# Mutating an antibody Fv against a bacterial DNA polymerase beta-like region

An arginine projecting from a helix lay at the centre of the binding site, offering both a charged tip for polar partners and a long aliphatic stem for packing. It belonged to the target, the beta-like region of a bacterial DNA polymerase. All structures and binding effects described here came from a predictive model, and none was measured.

Target sequence: MAEIAASIRNSVDLFLAAVKTSYPLTAAYLYGSYAKGTATPWSDIDLALILRTFLHDPYEDQVSLMRLAARIDDRIEPLPFTEDTFTPNNPLVYEIQRYGIPWHDESLASDKPRKISHV

Starting Fv: VH: EVQLVESGGGLVQPGGSLRLSCVASGLDFDKYAMSWVRQAPGKGLEWVSAISGSGGRTYYSDSVKGRFTISRDSSMNTLYLQMDSLRVEDTAVYFCARELYEDKGKFGDFLDQFEYWGQGTLVTVSS VL: QSVVTQPPSVSAAPGQKVTISCSGGSFLFIVGSVSWYQQLPGTAPKLLIYDDNKRPSGIPDRFSGSKSGTSATLDITGLQTGDEADYYCGTEEVIKARAVFGGGTKLTVL

A model of the two together, with the target as the first chain:
Amino acid sequence: MAEIAASIRNSVDLFLAAVKTSYPLTAAYLYGSYAKGTATPWSDIDLALILRTFLHDPYEDQVSLMRLAARIDDRIEPLPFTEDTFTPNNPLVYEIQRYGIPWHDESLASDKPRKISHV
Amino acid sequence: EVQLVESGGGLVQPGGSLRLSCVASGLDFDKYAMSWVRQAPGKGLEWVSAISGSGGRTYYSDSVKGRFTISRDSSMNTLYLQMDSLRVEDTAVYFCARELYEDKGKFGDFLDQFEYWGQGTLVTVSS
Amino acid sequence: QSVVTQPPSVSAAPGQKVTISCSGGSFLFIVGSVSWYQQLPGTAPKLLIYDDNKRPSGIPDRFSGSKSGTSATLDITGLQTGDEADYYCGTEEVIKARAVFGGGTKLTVL
């Protein structure tokens, strides 16, 4: 079981709170080494961010999210998606949907499946 | 010792243009984001524009976007502000300022804390 | 400034303490570092406080900064007549990628 250090949880919680002020965030997933339990203190904190829509475009929005991450904890590597782009035919999305950890907050406490496209 | 010296201010009519310069010495010019900050007579500080240490990223306040162009020349250690379509409300003392921290290297231009300031150059826009 | 607000003026007697406030939205100060600047009449601004509460070399410890929630403060103790100046707080709107300053506070030492 992957345990998330308090400092990591603190950084991610702060980051997501700030993201919500400007982006229509619907879900977040931790993936990569922290989700697999193989992280070291030097590992990136890989976060998939599911947005209802991009504010500008995927590239410009990622740049803005990386700027925000750099202010909070520069190990955070945000990667934005929308429902339309968070599909399992993307190999990275398949990995996130299979091995990713939904980030726990009140919106993620629902009984619904963790995929953005619930059918 | 770090020094920032602005020049290029003056009197100009509305709709006119001016180019401000800021010559930097005593620092690794290319490592730091630089900003222009202005102060209208009797008013507070207003951030105008910034450019990353590399020059690859530029930032503008809404009040000047589309009219002003920030640039830098690494070979001359000089920051520029090209001001076009000037308005009376652009009348101010214009300071150049250097960011406290070096660029972080990722998406990490800080635009928030100004360690060094020049003396300012006055721009007056009036008929 | 509408994003960050300061009282227009404060005053106190020599030797007293004064507190200058800087108020903004809660996420502005969660992610943005707060800096404070002193501007003596006819001069350029000078950095007094960076990273919310740190002093550059040469700034005496009677100047101190703090940040809590939606508010930041500059405290000046042992007021001197030479402290009469305008004081500005500054921060960044990180997502919009722009710097913002408070409207400034004129300190009068009576």

Heavy- and light-chain residues carry the prefixes H: and L:, and target residues have none. Numbering is sequential along each chain and follows no antibody scheme.

In the starting complex, that arginine, R67, and nearby R71 formed salt bridges with L:E92 and backbone hydrogen bonds with H:D109. CDR-L1 covered a largely hydrophobic surface that included L14, A18, L68 and I72. A script chose the mutations, and each variant was built on and compared with the baseline, the best design up to that point.

## D to G at H:112 and A to G at L:97

Mutating D to G at position H:112 in CDR-H3 and A to G at position L:97 in CDR-L3 was predicted to be beneficial, and this variant became the baseline. Position H:112 had no stable target contact in either form, while removing the L:A97 methyl group nearly abolished its contact with R67.

Nearby, H:D109 exchanged its backbone hydrogen bonds for a salt bridge with R67, and H:F110 traded packing against R71 for backbone hydrogen bonds to both arginines. Glycine's flexibility may have let the loops settle differently, although neither mutation could be credited alone.

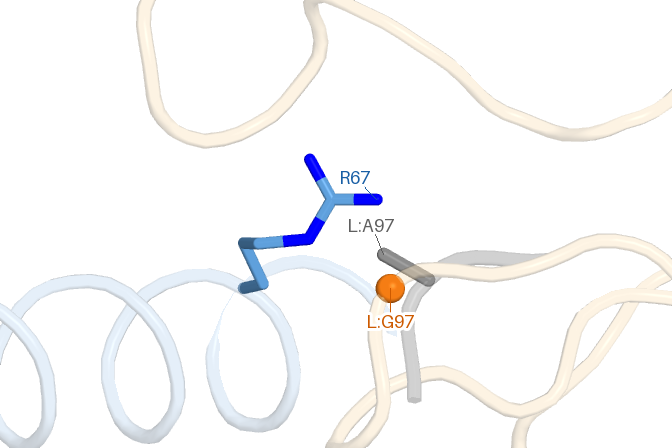
A to G at position L:97 beside R67, with the old side chain in gray, the new in orange and the target in blue. Only one of the repeated predictions is pictured each time, with dashes for its possible hydrogen bonds; only those that persist from model to model count as bonds in the text.

## R to Y at H:57 and K to W at H:106

Computed binding went down sharply with R to Y at position H:57 in CDR-H2 and K to W at position H:106 in CDR-H3, so the baseline was kept. H:R57 had formed a salt bridge with E60. H:K106 had hydrogen-bonded to target Y59, rested against V63 and made a backbone hydrogen bond to R67.

The variant could not be placed reliably, leaving its contacts unknown. Bulky, neutral rings may have been poor substitutes for flexible cations near the acidic E60.

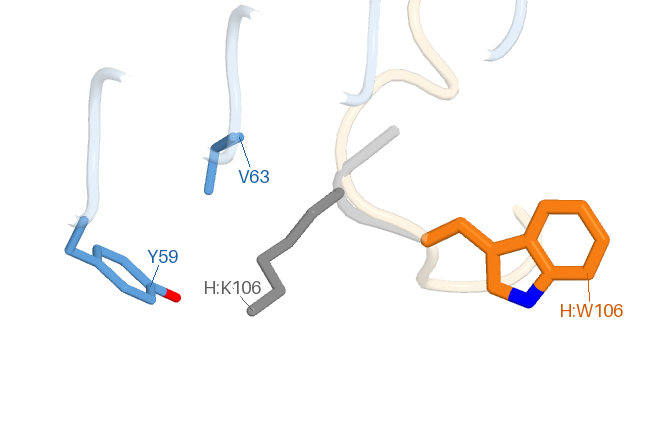
K to W at position H:106, overlaid on the baseline pose, with target Y59 and V63.

## G to Y at H:108 and I to L at L:95

Predicted affinity rose with G to Y at position H:108 in CDR-H3 and I to L at position L:95 in CDR-L3, and both were carried forward. The glycine had only grazed R71, whereas the tyrosine lay against A70. Leucine retained the isoleucine's contacts with S22, Y23 and L68 and also reached S64 and L65.

Leucine branches farther from the backbone, which may have suited this recess between helices. Either addition to the packing could have produced the gain.

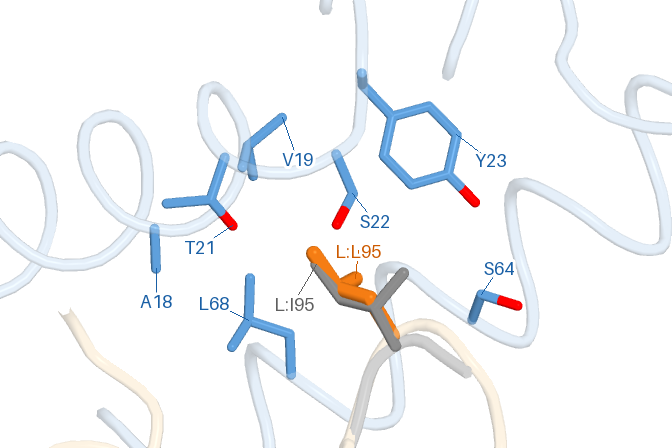
I to L at position L:95, with target residues including S22, Y23, S64 and L68.

## G to S at L:32

On its own, G to S at position L:32 in CDR-L1 was predicted to be neutral and was not retained. Neither residue engaged the target consistently, so the added hydroxyl had no evident partner there.

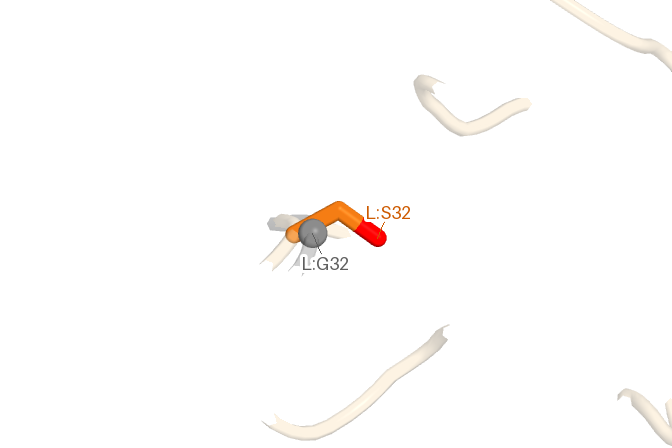
G to S at position L:32, with no target residue near enough to draw.

## F to L at H:107 and I to E at L:30

A predicted gain followed F to L at position H:107 in CDR-H3 and I to E at position L:30 in CDR-L1, making this variant the baseline. The smaller leucine gave up V63 but preserved the packing against M66 and R67 and the backbone hydrogen bond to R71. Glutamate lay against L14 as isoleucine had, presumably through its methylene groups. These contacts did not explain the improvement.

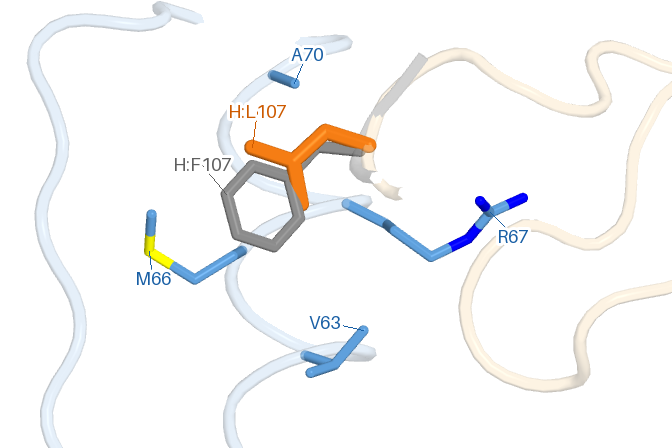
F to L at position H:107, with V63, M66, R67 and A70.

## Y to M at H:59 and L to R at H:111

The pairing of Y to M at position H:59 in CDR-H2 with L to R at position H:111 in CDR-H3 was predicted to be strongly deleterious and was discarded. H:Y59 had both packed against R67 and hydrogen-bonded to it, while methionine made no lasting contact. H:L111 had only brushed R71, but the new arginine pressed against it, bringing like charges together.

H:K106 also lost its hold on target Y59, V63 and R67. New contacts from H:Y108 and L:L95 apparently could not offset these losses and the probable repulsion.

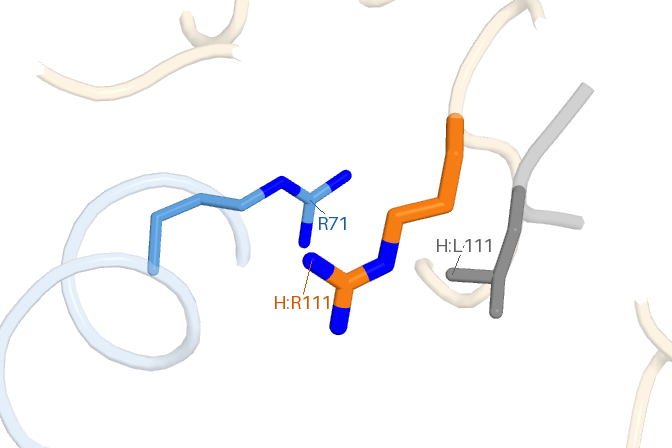
L to R at position H:111, next to R71.

## Y to N at H:59 and F to Y at L:27

With Y to N at position H:59 and F to Y at position L:27 in CDR-L1, predicted affinity fell steeply, and the baseline stood. Asparagine, like methionine, failed to replace the tyrosine's interactions with R67. L:Y27 still covered A17, A18 and T21 but no longer met L14, perhaps because its hydroxyl was ill suited to that nonpolar surface.

The Fv shifted on the target, gaining some contacts but separating H:R57 from E60 and H:K106 from target Y59 and V63. Losing H:Y59 was a plausible cause shared with the preceding variant, though it was never tested alone.

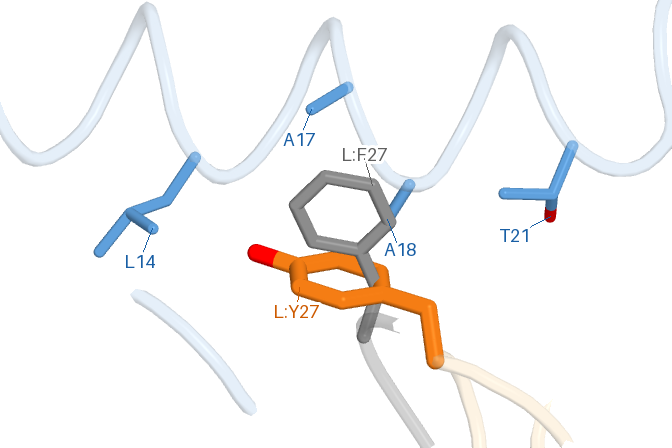
F to Y at position L:27, with L14, A17, A18 and T21.

## R to Y at H:57 and L to G at L:95

Combining R to Y at position H:57 with L to G at position L:95 gave a large predicted loss, and neither was adopted. No dependable binding geometry emerged. In the baseline, H:R57 paired with E60, and L:L95 nestled among V19, S22, Y23, S64, L65 and L68. Tyrosine lacked the charge for the first role and glycine the side chain for the second, so the variant probably removed separate anchors at once.

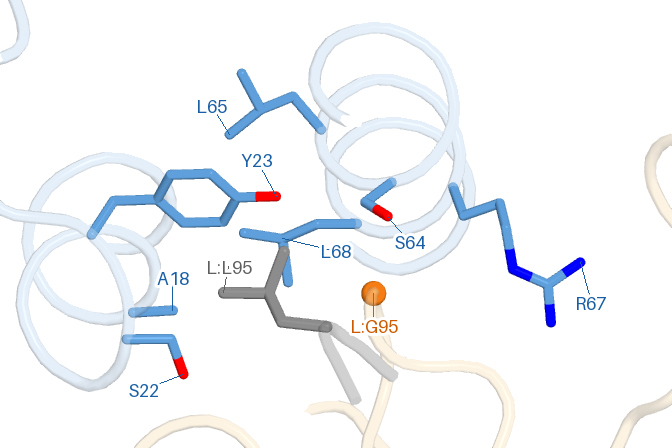
L to G at position L:95, superimposed on the baseline pose, with target residues including S22, Y23, L65 and L68.

## K to M at H:106 and Y to H at H:108

Computed binding was essentially unchanged by K to M at position H:106 and Y to H at position H:108, and the baseline remained. Methionine lost the hydrogen bond to target Y59 but maintained the V63 packing and the backbone hydrogen bond to R67. Histidine only skimmed A70 and R71, where tyrosine had rested on A70. Unless opposing effects cancelled, neither the lysine's charge nor the tyrosine's packing appeared essential.

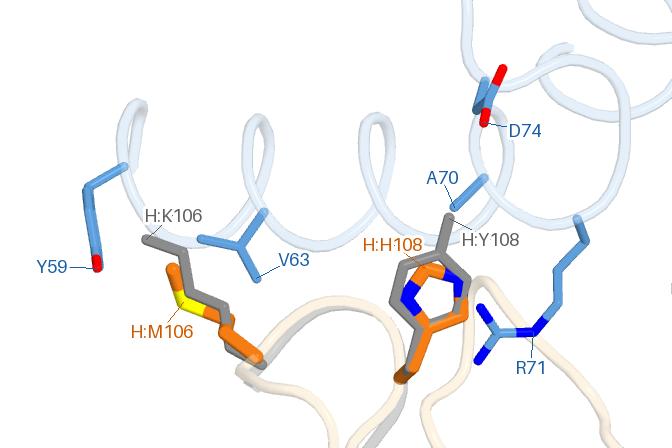
K to M at position H:106 and Y to H at position H:108, with target Y59, V63, A70, R71 and D74.

## D to S at H:109 and K to S at L:96

The mutations D to S at position H:109 in CDR-H3 and K to S at position L:96 in CDR-L3 were expected to reduce affinity greatly and were dropped. The variant's position on the target was too uncertain to interpret. H:D109 had formed a salt bridge with R67, whereas L:K96 had scarcely reached S22. Loss of the acidic partner for R67 was therefore the likelier explanation.

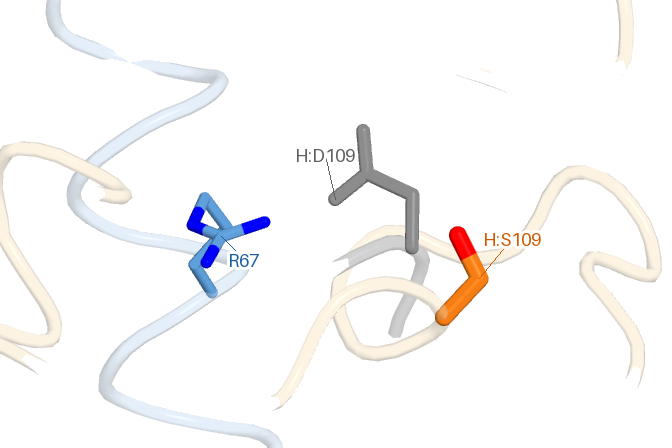
D to S at position H:109, beside R67.

## L to N at H:107 and L to M at L:95

Predicted affinity fell with L to N at position H:107 and L to M at position L:95, so both leucines stayed. Asparagine kept the earlier contacts and added A70, but put a polar amide against the hydrophobic M66. Methionine gained a backbone hydrogen bond to S64 while ceasing to pack against V19, S64 and L65, suggesting a poorer fit.

Elsewhere, H:R57 left E60 and approached the like-charged R67, and H:K106 disengaged from target Y59 and V63.

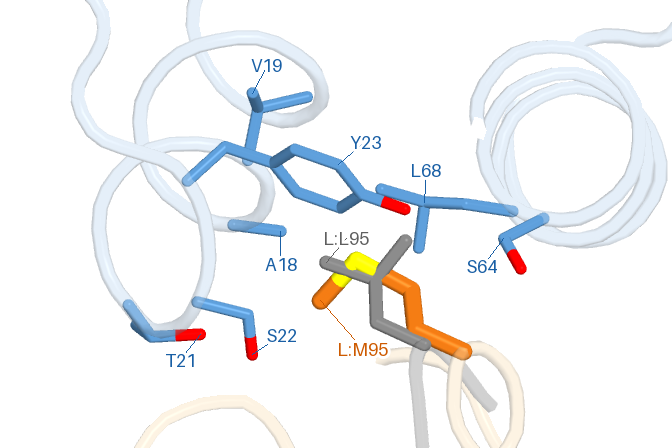
L to M at position L:95, with target residues including V19, S22, Y23, S64 and L68.

## L to Y at H:107 and L to F at L:95

Introducing L to Y at position H:107 and L to F at position L:95 was predicted to be deleterious, and the baseline was retained. Tyrosine added V63 to the leucine's contacts, much like the original phenylalanine. L:F95 acquired A18 and a backbone hydrogen bond to S64 but relinquished V19 and L65.

The H:R57 salt bridge disappeared, as did the contacts of H:K106 with V63 and R67. The larger rings may have been accommodated at the expense of these heavy-chain interactions.

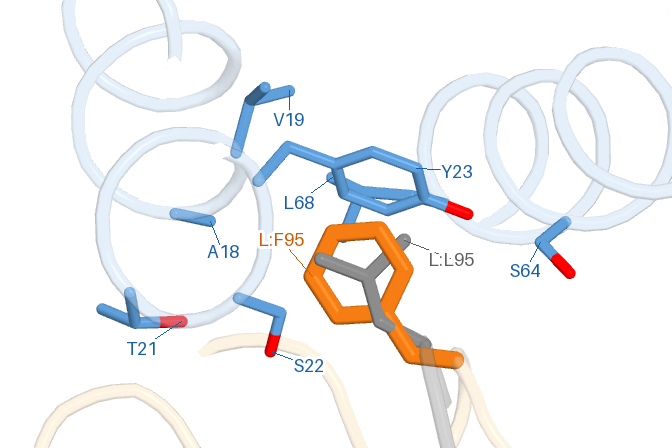
L to F at position L:95, with target residues including A18, V19, Y23, S64 and L68.

## G to S at L:32 alongside H:L107 and L:E30

Applied to the current baseline, G to S at position L:32 was expected to enhance affinity, and it was kept. The position still had no persistent target contact, but neighbouring L:V31 now packed against L14.

Serine may have acted indirectly by restricting the conformation of CDR-L1. The same mutation had been neutral before H:L107 and L:E30 were present, which suggested that its effect depended on the surrounding sequence.

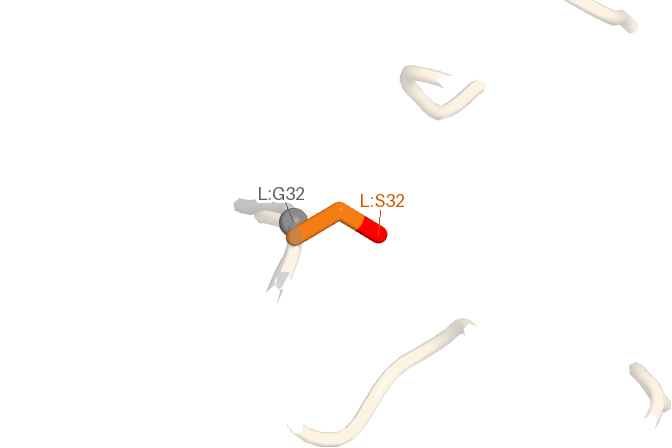
G to S at position L:32, with no target residue within drawing range.

## D to Q at H:109 and F to Y at H:110

Computed binding went far down with D to Q at position H:109 and F to Y at position H:110, both in CDR-H3, and the variant was set aside. The salt bridge to R67 and the H:F110 backbone hydrogen bonds to R67 and R71 vanished, leaving each new residue in only marginal contact with R71. H:K106 lost its bond to R67, and H:L107 came away from M66 and R67.

Both neutral replacements of H:D109 thus accompanied large predicted losses. This pointed to a need for the carboxylate, although each came with a second mutation.

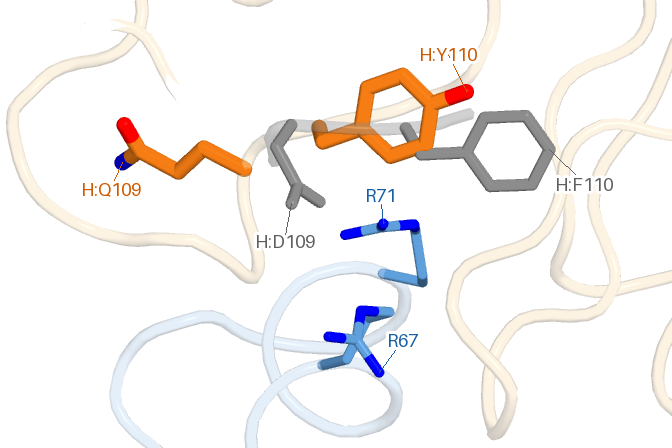
D to Q at position H:109 and F to Y at position H:110, with R67 and R71.

## The resulting design and the target's preferences

The best design was the baseline established by adding L:S32. It also carried H:L107, H:Y108, H:G112, L:E30, L:L95 and L:G97. Its predicted binding was far better than that of the starting Fv, and its interface was modelled with confidence.

Final Fv: VH: EVQLVESGGGLVQPGGSLRLSCVASGLDFDKYAMSWVRQAPGKGLEWVSAISGSGGRTYYSDSVKGRFTISRDSSMNTLYLQMDSLRVEDTAVYFCARELYEDKGKLYDFLGQFEYWGQGTLVTVSS VL: QSVVTQPPSVSAAPGQKVTISCSGGSFLFEVSSVSWYQQLPGTAPKLLIYDDNKRPSGIPDRFSGSKSGTSATLDITGLQTGDEADYYCGTEEVLKGRAVFGGGTKLTVL

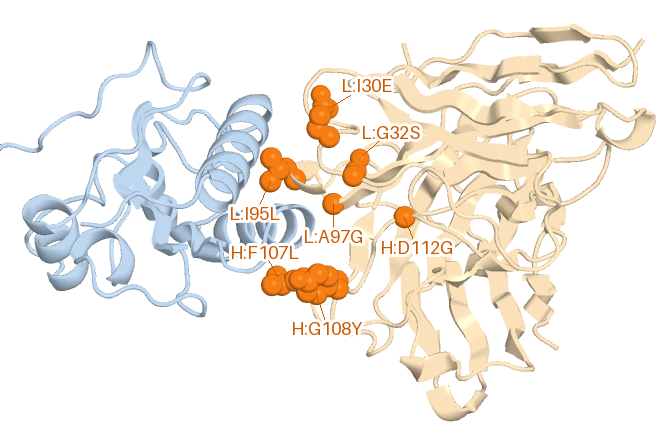
The whole final complex, with the target in pale blue, the binder in pale orange and side chains that differ from the start as orange spheres.

The predictions favored a binder that surrounded R67 and R71. Acidic side chains at H:109 and L:92 supplied salt bridges, tyrosine at H:59 offered R67 a ring and a hydrogen bond, and H:106, H:107 and H:110 contributed backbone hydrogen bonds. To one side, arginine at H:57 complemented E60.

For the hydrophobic surface, the favored designs placed leucine at L:95 between the helices and at H:107 against M66, supported by nonpolar L:F27, L:V31 and L:V94. Small residues at H:112, L:97 and L:32 seemed to help indirectly, while H:106 and H:108 tolerated methionine and histidine together.

The changes to avoid, all inferred from paired mutations, were neutralizing H:D109 or H:R57, replacing H:Y59, placing a positive charge beside R71, and exchanging the leucines at L:95 and H:107 for side chains of different shape or polarity.